# Loop substitutions in a nanobody designed against a bacterial Dabb family protein

Target, a bacterial Dabb family protein (possibly a single domain of it): MIQHVVVWKFKEGTEDLQNQFVEGLKGLVGQIDGIRSLHVGRNENPNETYDVSLVMEFDNMEDLSSYANDPRHLAVAKIAKENAEVRACVDFTI

Starting nanobody (VHH, 123 residues): EVQLVESGGGLVQPGGSLRLSCAASGFTFSIYSMGWFRQAPGQEREFVALIAAVDDATDYSDSARGRFTISRDNAKNTVYLQMNSLKPEDTGVYFCAAILFKPSRDAEEYKYWGQGTQVTVSS

This is the structural model for those sequences.
Amino acid sequence: MIQHVVVWKFKEGTEDLQNQFVEGLKGLVGQIDGIRSLHVGRNENPNETYDVSLVMEFDNMEDLSSYANDPRHLAVAKIAKENAEVRACVDFTI
Amino acid sequence: EVQLVESGGGLVQPGGSLRLSCAASGFTFSIYSMGWFRQAPGQEREFVALIAAVDDATDYSDSARGRFTISRDNAKNTVYLQMNSLKPEDTGVYFCAAILFKPSRDAEEYKYWGQGTQVTVSS
Repeated sequence: MIQHVVVWKFKEGTEDLQNQFVEGLKGLVGQIDGIRSLHVGRNENPNETYDVSLVMEFDNMEDLSSYANDPRHLAVAKIAKENAEVRACVDFTI
Repeated sequence: EVQLVESGGGLVQPGGSLRLSCAASGFTFSIYSMGWFRQAPGQEREFVALIAAVDDATDYSDSARGRFTISRDNAKNTVYLQMNSLKPEDTGVYFCAAILFKPSRDAEEYKYWGQGTQVTVSS
């Protein structure tokens, strides 16, 4: 079981785009096979500086790679590519 | 601040043509499937046409197939409905609607709606 964990910091003034990004990511469940779970949201802690976090589960790295290259994921990911300043990601086994 | 604004409606004779436009703003247009629905007075909204996000796959109601063409321009955030061979039964208010990713023939699945544009087909 692979955990895919991502954190983003977005540009100032992008709150609406952050919401669209979160909703777009949630919308991939049931569209892309291989997503075992998805949790994504905006930061609730005012003492932290990053804006959005995502935790996903896949059976294996092949399923994660298939997700990463899916055109629907790429369309959503473009929101972050154009509007996020920082992206950090760790993929690990549990 | 999501807005869908329809235009291009009007009065036309039977057999005529109209082109409807729907300009979208306030959301990421390219990941939304778009639909056209219509409503005559005293009737429920009925599905007319849809175009899917990403792959641009299209579907039409039986009454629209062969006469109407839906298209989209992601660079302009606009969806179109070309209506040819119009009939009096096409009369109604035409609404543009948006749903994330998977399109639907069911109006209740759509999250965002325009105000509508009137189409009247009459002698």

The site is mostly helical and draws on two stretches of the target, D16 to Q31 and P71 to I79. In the binder's CDR1, G26 and T28 hydrogen-bond to target Q20, T28 also rests against target I79, and I31 lies on target A75 and V76. In CDR2, V54 meets target P71 and R72. In CDR3, L100 contacts target E23, while F101 spreads across target G27, L28, Q31, R72 and V76.

Residues are numbered sequentially along each chain, not by an antibody scheme. All structures and changes in binding here come from computation, not measurement. Each variant is built on and compared with the reference, meaning the best design so far.

## Variant 1: F101->N

Substituting F101->N in CDR3 is expected to reduce affinity greatly. The phenylalanine ring covers target G27, L28, Q31, R72 and V76, whereas the asparagine variant cannot be placed reliably on the target. A small polar amide is probably a poor partner for the nonpolar side chains of target L28 and V76. The starting design remains the reference.

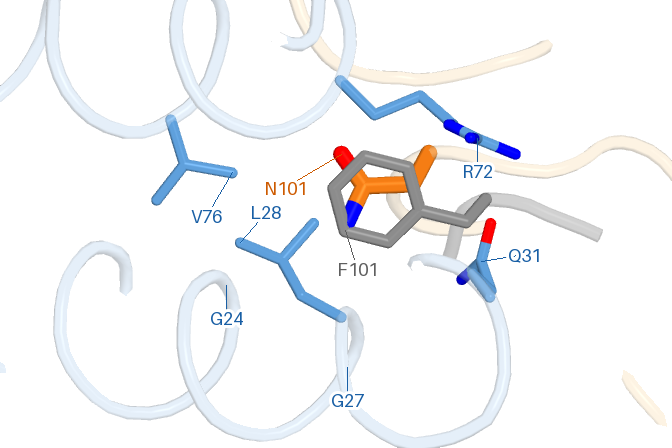
Binder F101->N, with the old side chain in gray, the new one in orange, and target G24, G27, L28, Q31, R72 and V76 in blue. Throughout, dashed lines are the polar contacts of just the one model drawn; the discussion ignores those that don't recur across predictions.

## Variant 2: F101->L

With F101->L, predicted affinity increases. Leucine keeps the contacts with target G27 and L28 and gives up those with target Q31, R72 and V76. A smaller footprint does not by itself explain the gain, though a flexible aliphatic side chain may settle against this helix more easily than a rigid ring.

This variant becomes the reference. In its model, binder L100 lies against target G24 instead of E23, and binder G26 only grazes target Q20.

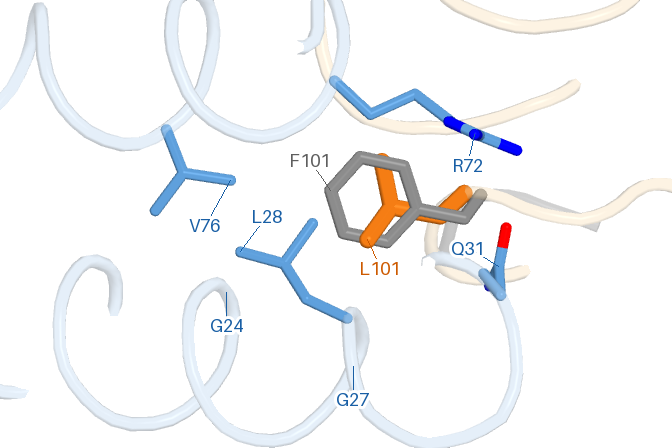
Binder F101->L among target G24, G27, L28, Q31, R72 and V76.

## Variant 3: K102->L

The CDR3 substitution K102->L sharply decreases predicted affinity. Lysine makes only marginal contact with target Q31, yet with leucine the model finds no dependable binding arrangement. So faint a contact does not account for the loss. One possibility is that this position faces mostly water, which suits a charged side chain better than a hydrophobic one.

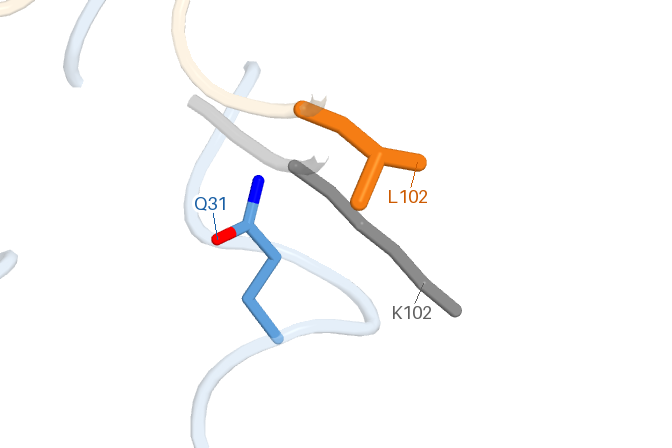
Binder K102->L beside target Q31.

## Variant 4: L100->Y

A large decrease in predicted affinity follows L100->Y in CDR3. Leucine sits against target G24, where the absence of a side chain lets it approach the helix closely. The tyrosine variant has no well-defined placement, perhaps because a longer, rigid ring with a polar tip cannot fit the same space. The reference keeps L100.

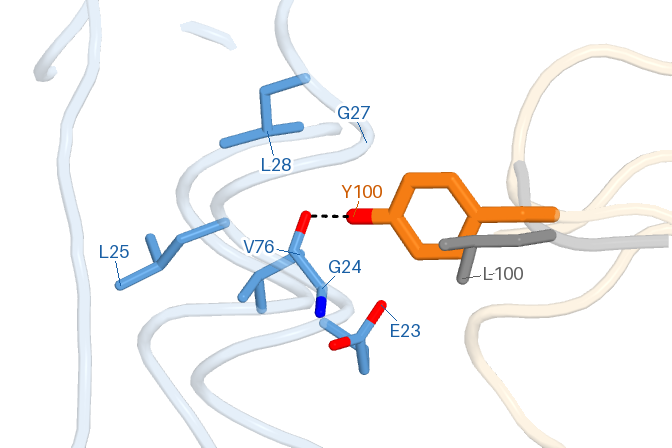
Binder L100->Y with target E23, G24, L25, G27, L28 and V76.

## Variant 5: K102->T

K102->T is expected to reduce affinity. Threonine forms a hydrogen bond to target Q31, which lysine only brushes, so the contacts alone do not explain the result. An exposed hydrogen bond often gains little because it replaces bonds to water, and lysine may contribute through its charge or its effect on loop shape. Polar threonine costs less than leucine does here, but K102 stays.

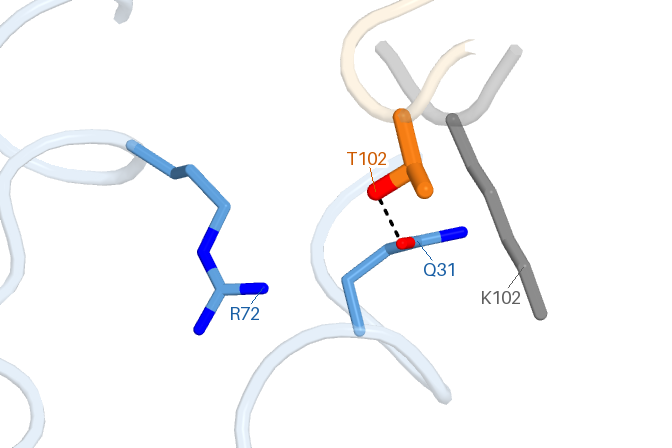
Binder K102->T near target Q31 and R72.

## Variant 6: L101->V

Predicted affinity falls steeply with L101->V. Leucine reaches target G27 and L28, while the valine variant yields no trustworthy complex. Valine is also hydrophobic, but it is shorter and branches next to the backbone. Together with the phenylalanine and asparagine results, this suggests that the position needs both nonpolar character and enough reach.

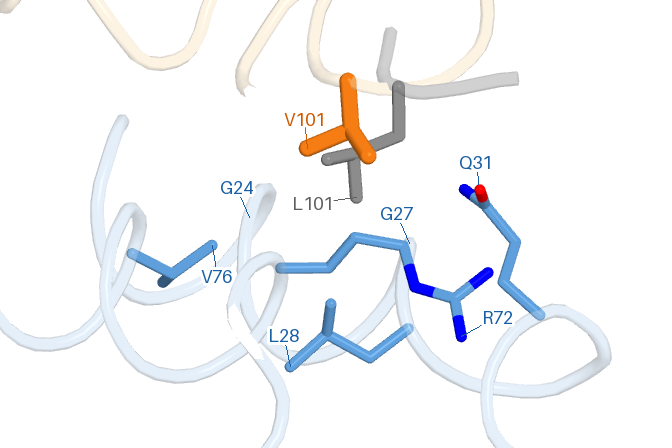
Binder L101->V facing target G24, G27, L28, Q31, R72 and V76.

## Variant 7: I31->V

In CDR1, I31->V is expected to reduce affinity substantially. Isoleucine lies on the small hydrophobic patch formed by target A75 and V76, and with valine the binder's position becomes uncertain. The two side chains differ by a single carbon, so the full length of isoleucine may be needed to close the gap to the helix.

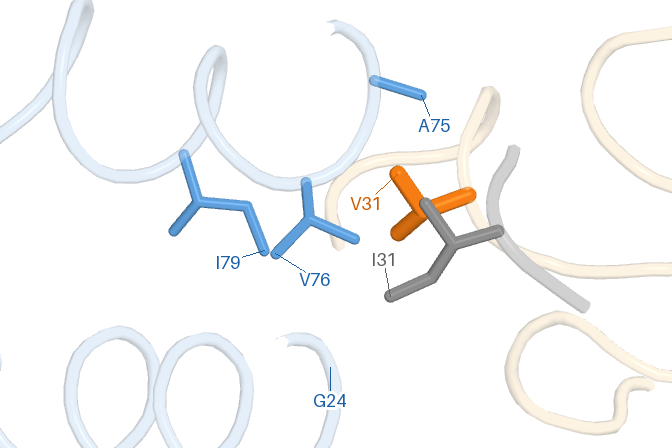
Binder I31->V with target G24, A75, V76 and I79.

## Variant 8: V54->W

V54->W in CDR2 brings a large drop in predicted affinity. Valine fits against target P71 and R72, but no convincing bound arrangement emerges with tryptophan. The bulky indole probably needs more room than this spot offers and could hold the other loops away from the target.

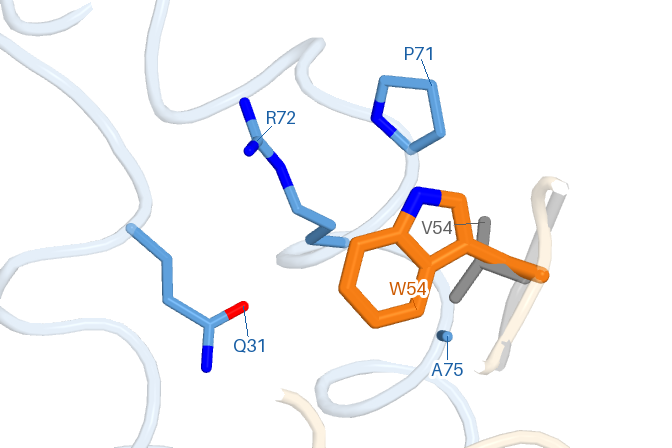
Binder V54->W alongside target Q31, P71, R72 and A75.

## Variant 9: K102->Y

With K102->Y, predicted affinity decreases greatly. The reference has only a glancing contact between this lysine and target Q31, and the tyrosine complex is too uncertain to interpret. Leucine, threonine and tyrosine all remove a positive charge, and all fare worse. That is consistent with a role for lysine's charge or flexibility that direct contacts do not reveal.

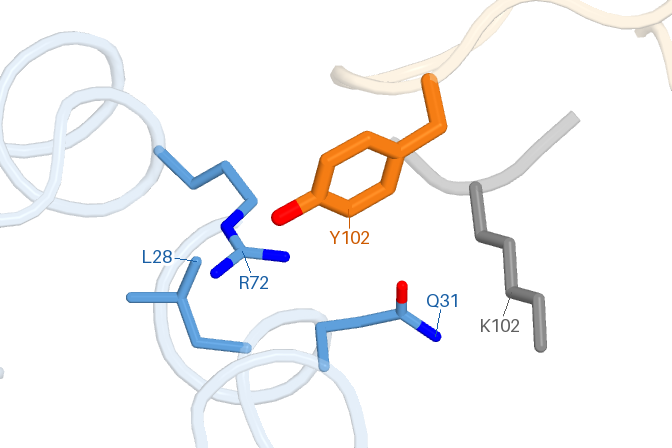
Binder K102->Y with target L28, Q31 and R72.

## Variant 10: G26->L

G26->L, at the start of CDR1, lowers predicted affinity. Glycine lies at the fringe of the interface, just touching target Q20, and the leucine variant does not settle into a clear binding mode. Glycine can adopt backbone angles that are unfavorable for other residues, so the cost may come from a change in loop shape.

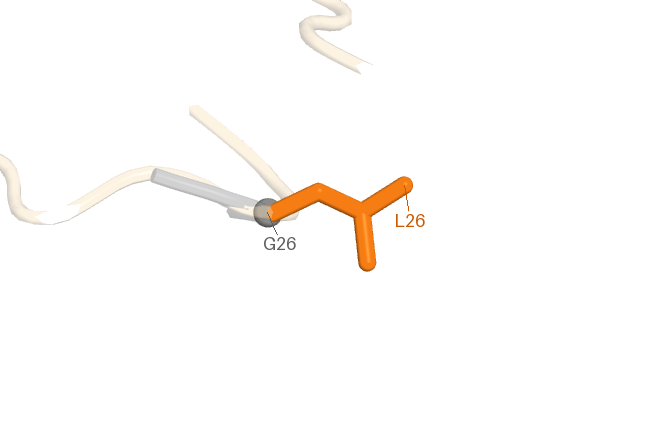
Binder G26->L, with no target residue close enough to be drawn.

## Variant 11: T28->N

The CDR1 substitution T28->N is expected to reduce affinity sharply. Threonine engages target Q20 through both backbone and side-chain hydrogen bonding, and it leans on target I79. Asparagine can also form hydrogen bonds, yet the variant cannot be positioned with confidence. Polarity alone appears insufficient, and threonine's compact branched shape and methyl group may matter more.

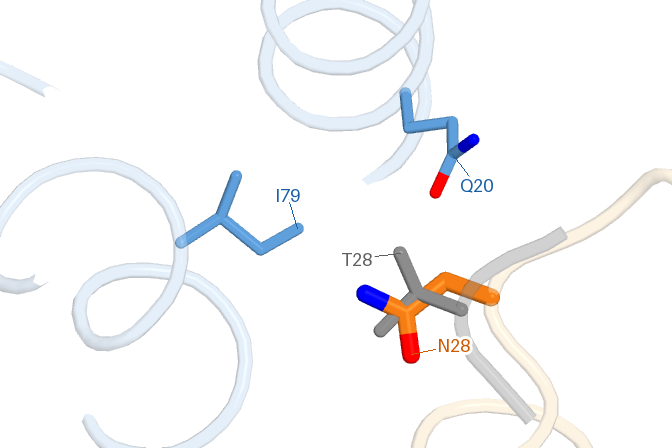
Binder T28->N next to target Q20 and I79.

## Variant 12: F27->N

Predicted affinity decreases markedly with the binder substitution F27->N. The phenylalanine has only slight contact with target Q20, which hardly explains why the variant lacks a reliable bound model. In many nanobodies this aromatic residue tucks into the domain and supports CDR1. A small polar replacement could therefore unsettle the neighboring residues that do meet the target.

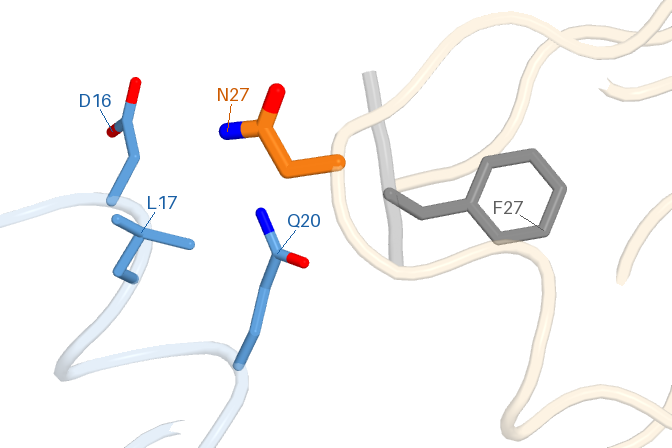
Binder F27->N with target D16, L17 and Q20.

## Variant 13: I31->T

I31->T causes a large loss of predicted affinity. Isoleucine covers target A75 and V76, whereas the threonine variant has no dependable placement. Threonine keeps the branch near the backbone but is shorter and carries a hydroxyl. As with valine, lost reach is a plausible cause, and the nonpolar side chains of this patch offer a hydroxyl no partner.

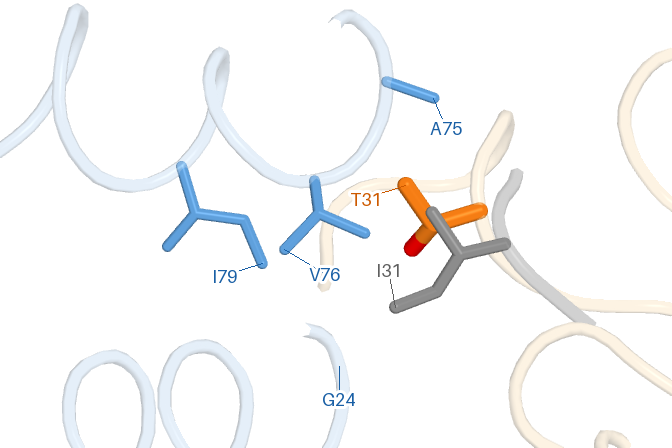
Binder I31->T near target G24, A75, V76 and I79.

## Variant 14: V54->I

V54->I is expected to reduce affinity. Valine's contacts with target P71 and R72 give way to an uncertain complex, although isoleucine adds only one carbon and has the same chemistry. The penalty is smaller than for tryptophan, which fits a tight space where the cost grows with bulk. The reference retains V54.

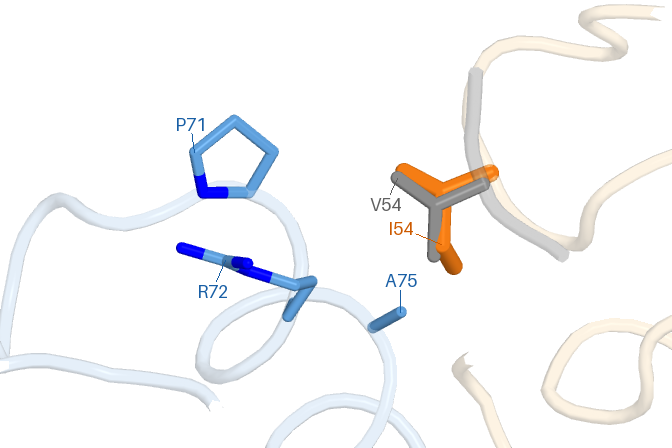
Binder V54->I beside target P71, R72 and A75.

## Variant 15: T28->V

T28->V is expected to enhance affinity. Valine preserves the backbone hydrogen bond to target Q20 and the contact with target I79, and it trades threonine's other hydrogen bond for close packing against Q20. The shape is nearly unchanged, with a methyl in place of the hydroxyl.

Set beside the asparagine result, this suggests that a compact branched side chain is what counts, and that a nonpolar one is easier to bury next to target I79. The reference now carries F101->L + T28->V.

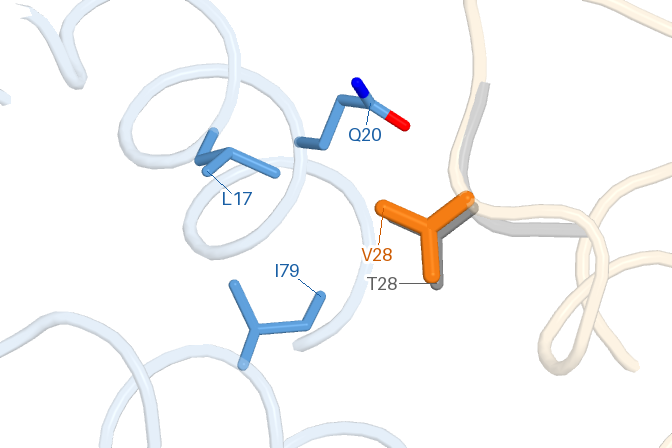
Binder T28->V with target L17, Q20 and I79.

## Variant 16: G26->P

With G26->P, predicted affinity drops steeply. Glycine skims target Q20, and proline makes no persistent contact with the target. Losing so light a touch seems too little to explain the effect. Proline restricts the backbone and removes its amide hydrogen, so, like the leucine result, this points to a loop that depends on glycine's freedom.

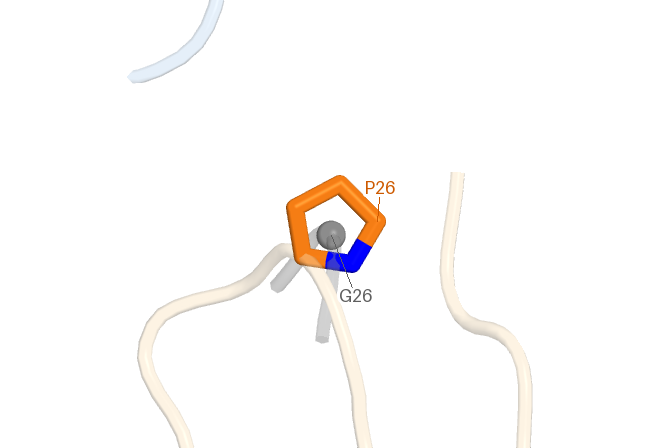
Binder G26->P, shown without target residues because none lies near enough.

## Variant 17: S30->E

Predicted affinity increases with S30->E in CDR1. Serine has no lasting contact with the target, while glutamate forms a salt bridge with target K78. The longer, negatively charged side chain likely spans a gap that serine cannot, adding an interaction beside the hydrophobic patch under binder I31. The substitution joins F101->L + T28->V in the reference.

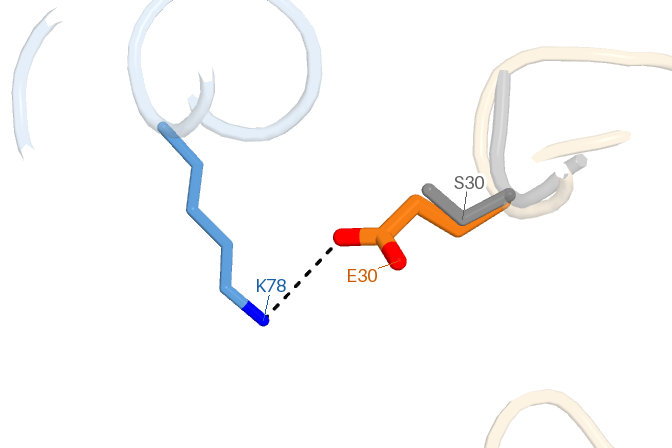
Binder S30->E and target K78.

## Variant 18: I31->E

I31->E is expected to reduce affinity greatly. Isoleucine rests on target A75 and V76, and the glutamate variant gives no credible bound structure. At binder position 30 a glutamate has a lysine to pair with, but here it would face nonpolar side chains and probably shed water without compensation. The reference is unchanged.

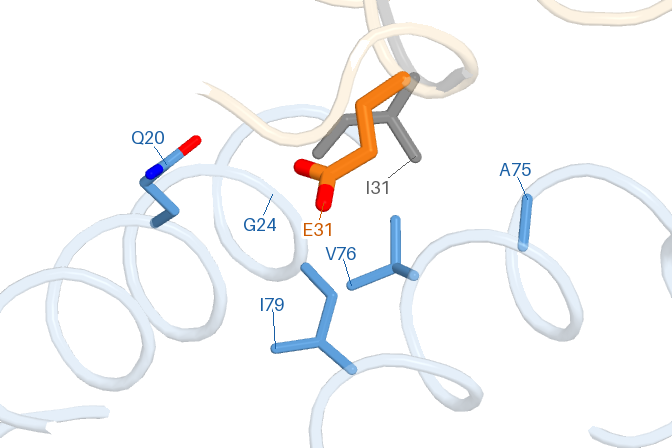
Binder I31->E laid onto the earlier design's pose, with target Q20, G24, A75, V76 and I79.

## The resulting design

The best design in the series is variant 17, which carries T28->V + S30->E + F101->L. Its predicted affinity is far higher than that of the starting nanobody, and its interface is modelled with moderate confidence.

Final sequence: EVQLVESGGGLVQPGGSLRLSCAASGFVFEIYSMGWFRQAPGQEREFVALIAAVDDATDYSDSARGRFTISRDNAKNTVYLQMNSLKPEDTGVYFCAAILLKPSRDAEEYKYWGQGTQVTVSS

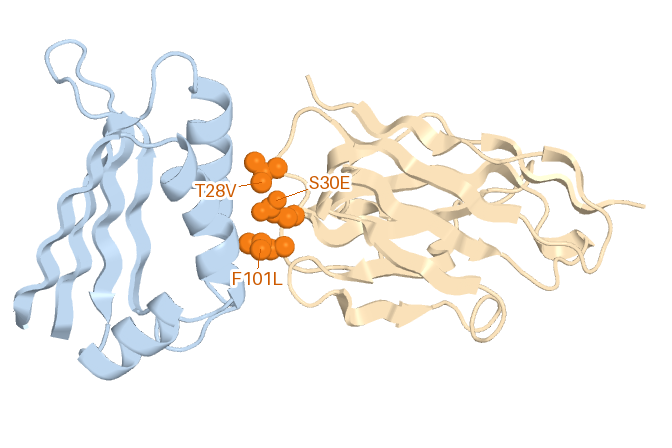
The whole final complex, with the target in pale blue, the binder in pale orange and the side chains from T28->V + S30->E + F101->L as orange spheres.

## What this target wants from a binder

The predictions favor closely sized aliphatic side chains laid against the target's helices. In CDR1, they favor valine at position 28, which meets target Q20 and I79 while keeping a backbone hydrogen bond to Q20, and isoleucine at position 31, over target A75 and V76. In CDR2, a small valine at position 54 suits target P71 and R72. In CDR3, leucines at positions 100 and 101 cover the surface formed by target G24, G27 and L28. Added negative charge is favored where it has a partner, as binder E30 does in target K78.

The predictions also favor keeping binder G26, F27 and K102, which have little contact with the target and may act through loop shape or, for the lysine, charge. They disfavor extra bulk at binder positions 54 and 100, shorter or polar side chains at 31 and 101, and asparagine at 28. Hydrogen bonds alone are a poor guide, since predicted affinity decreases when threonine adds one at position 102 and increases when valine gives one up at position 28. Fit appears to matter more, down to a single carbon at binder positions 31 and 54.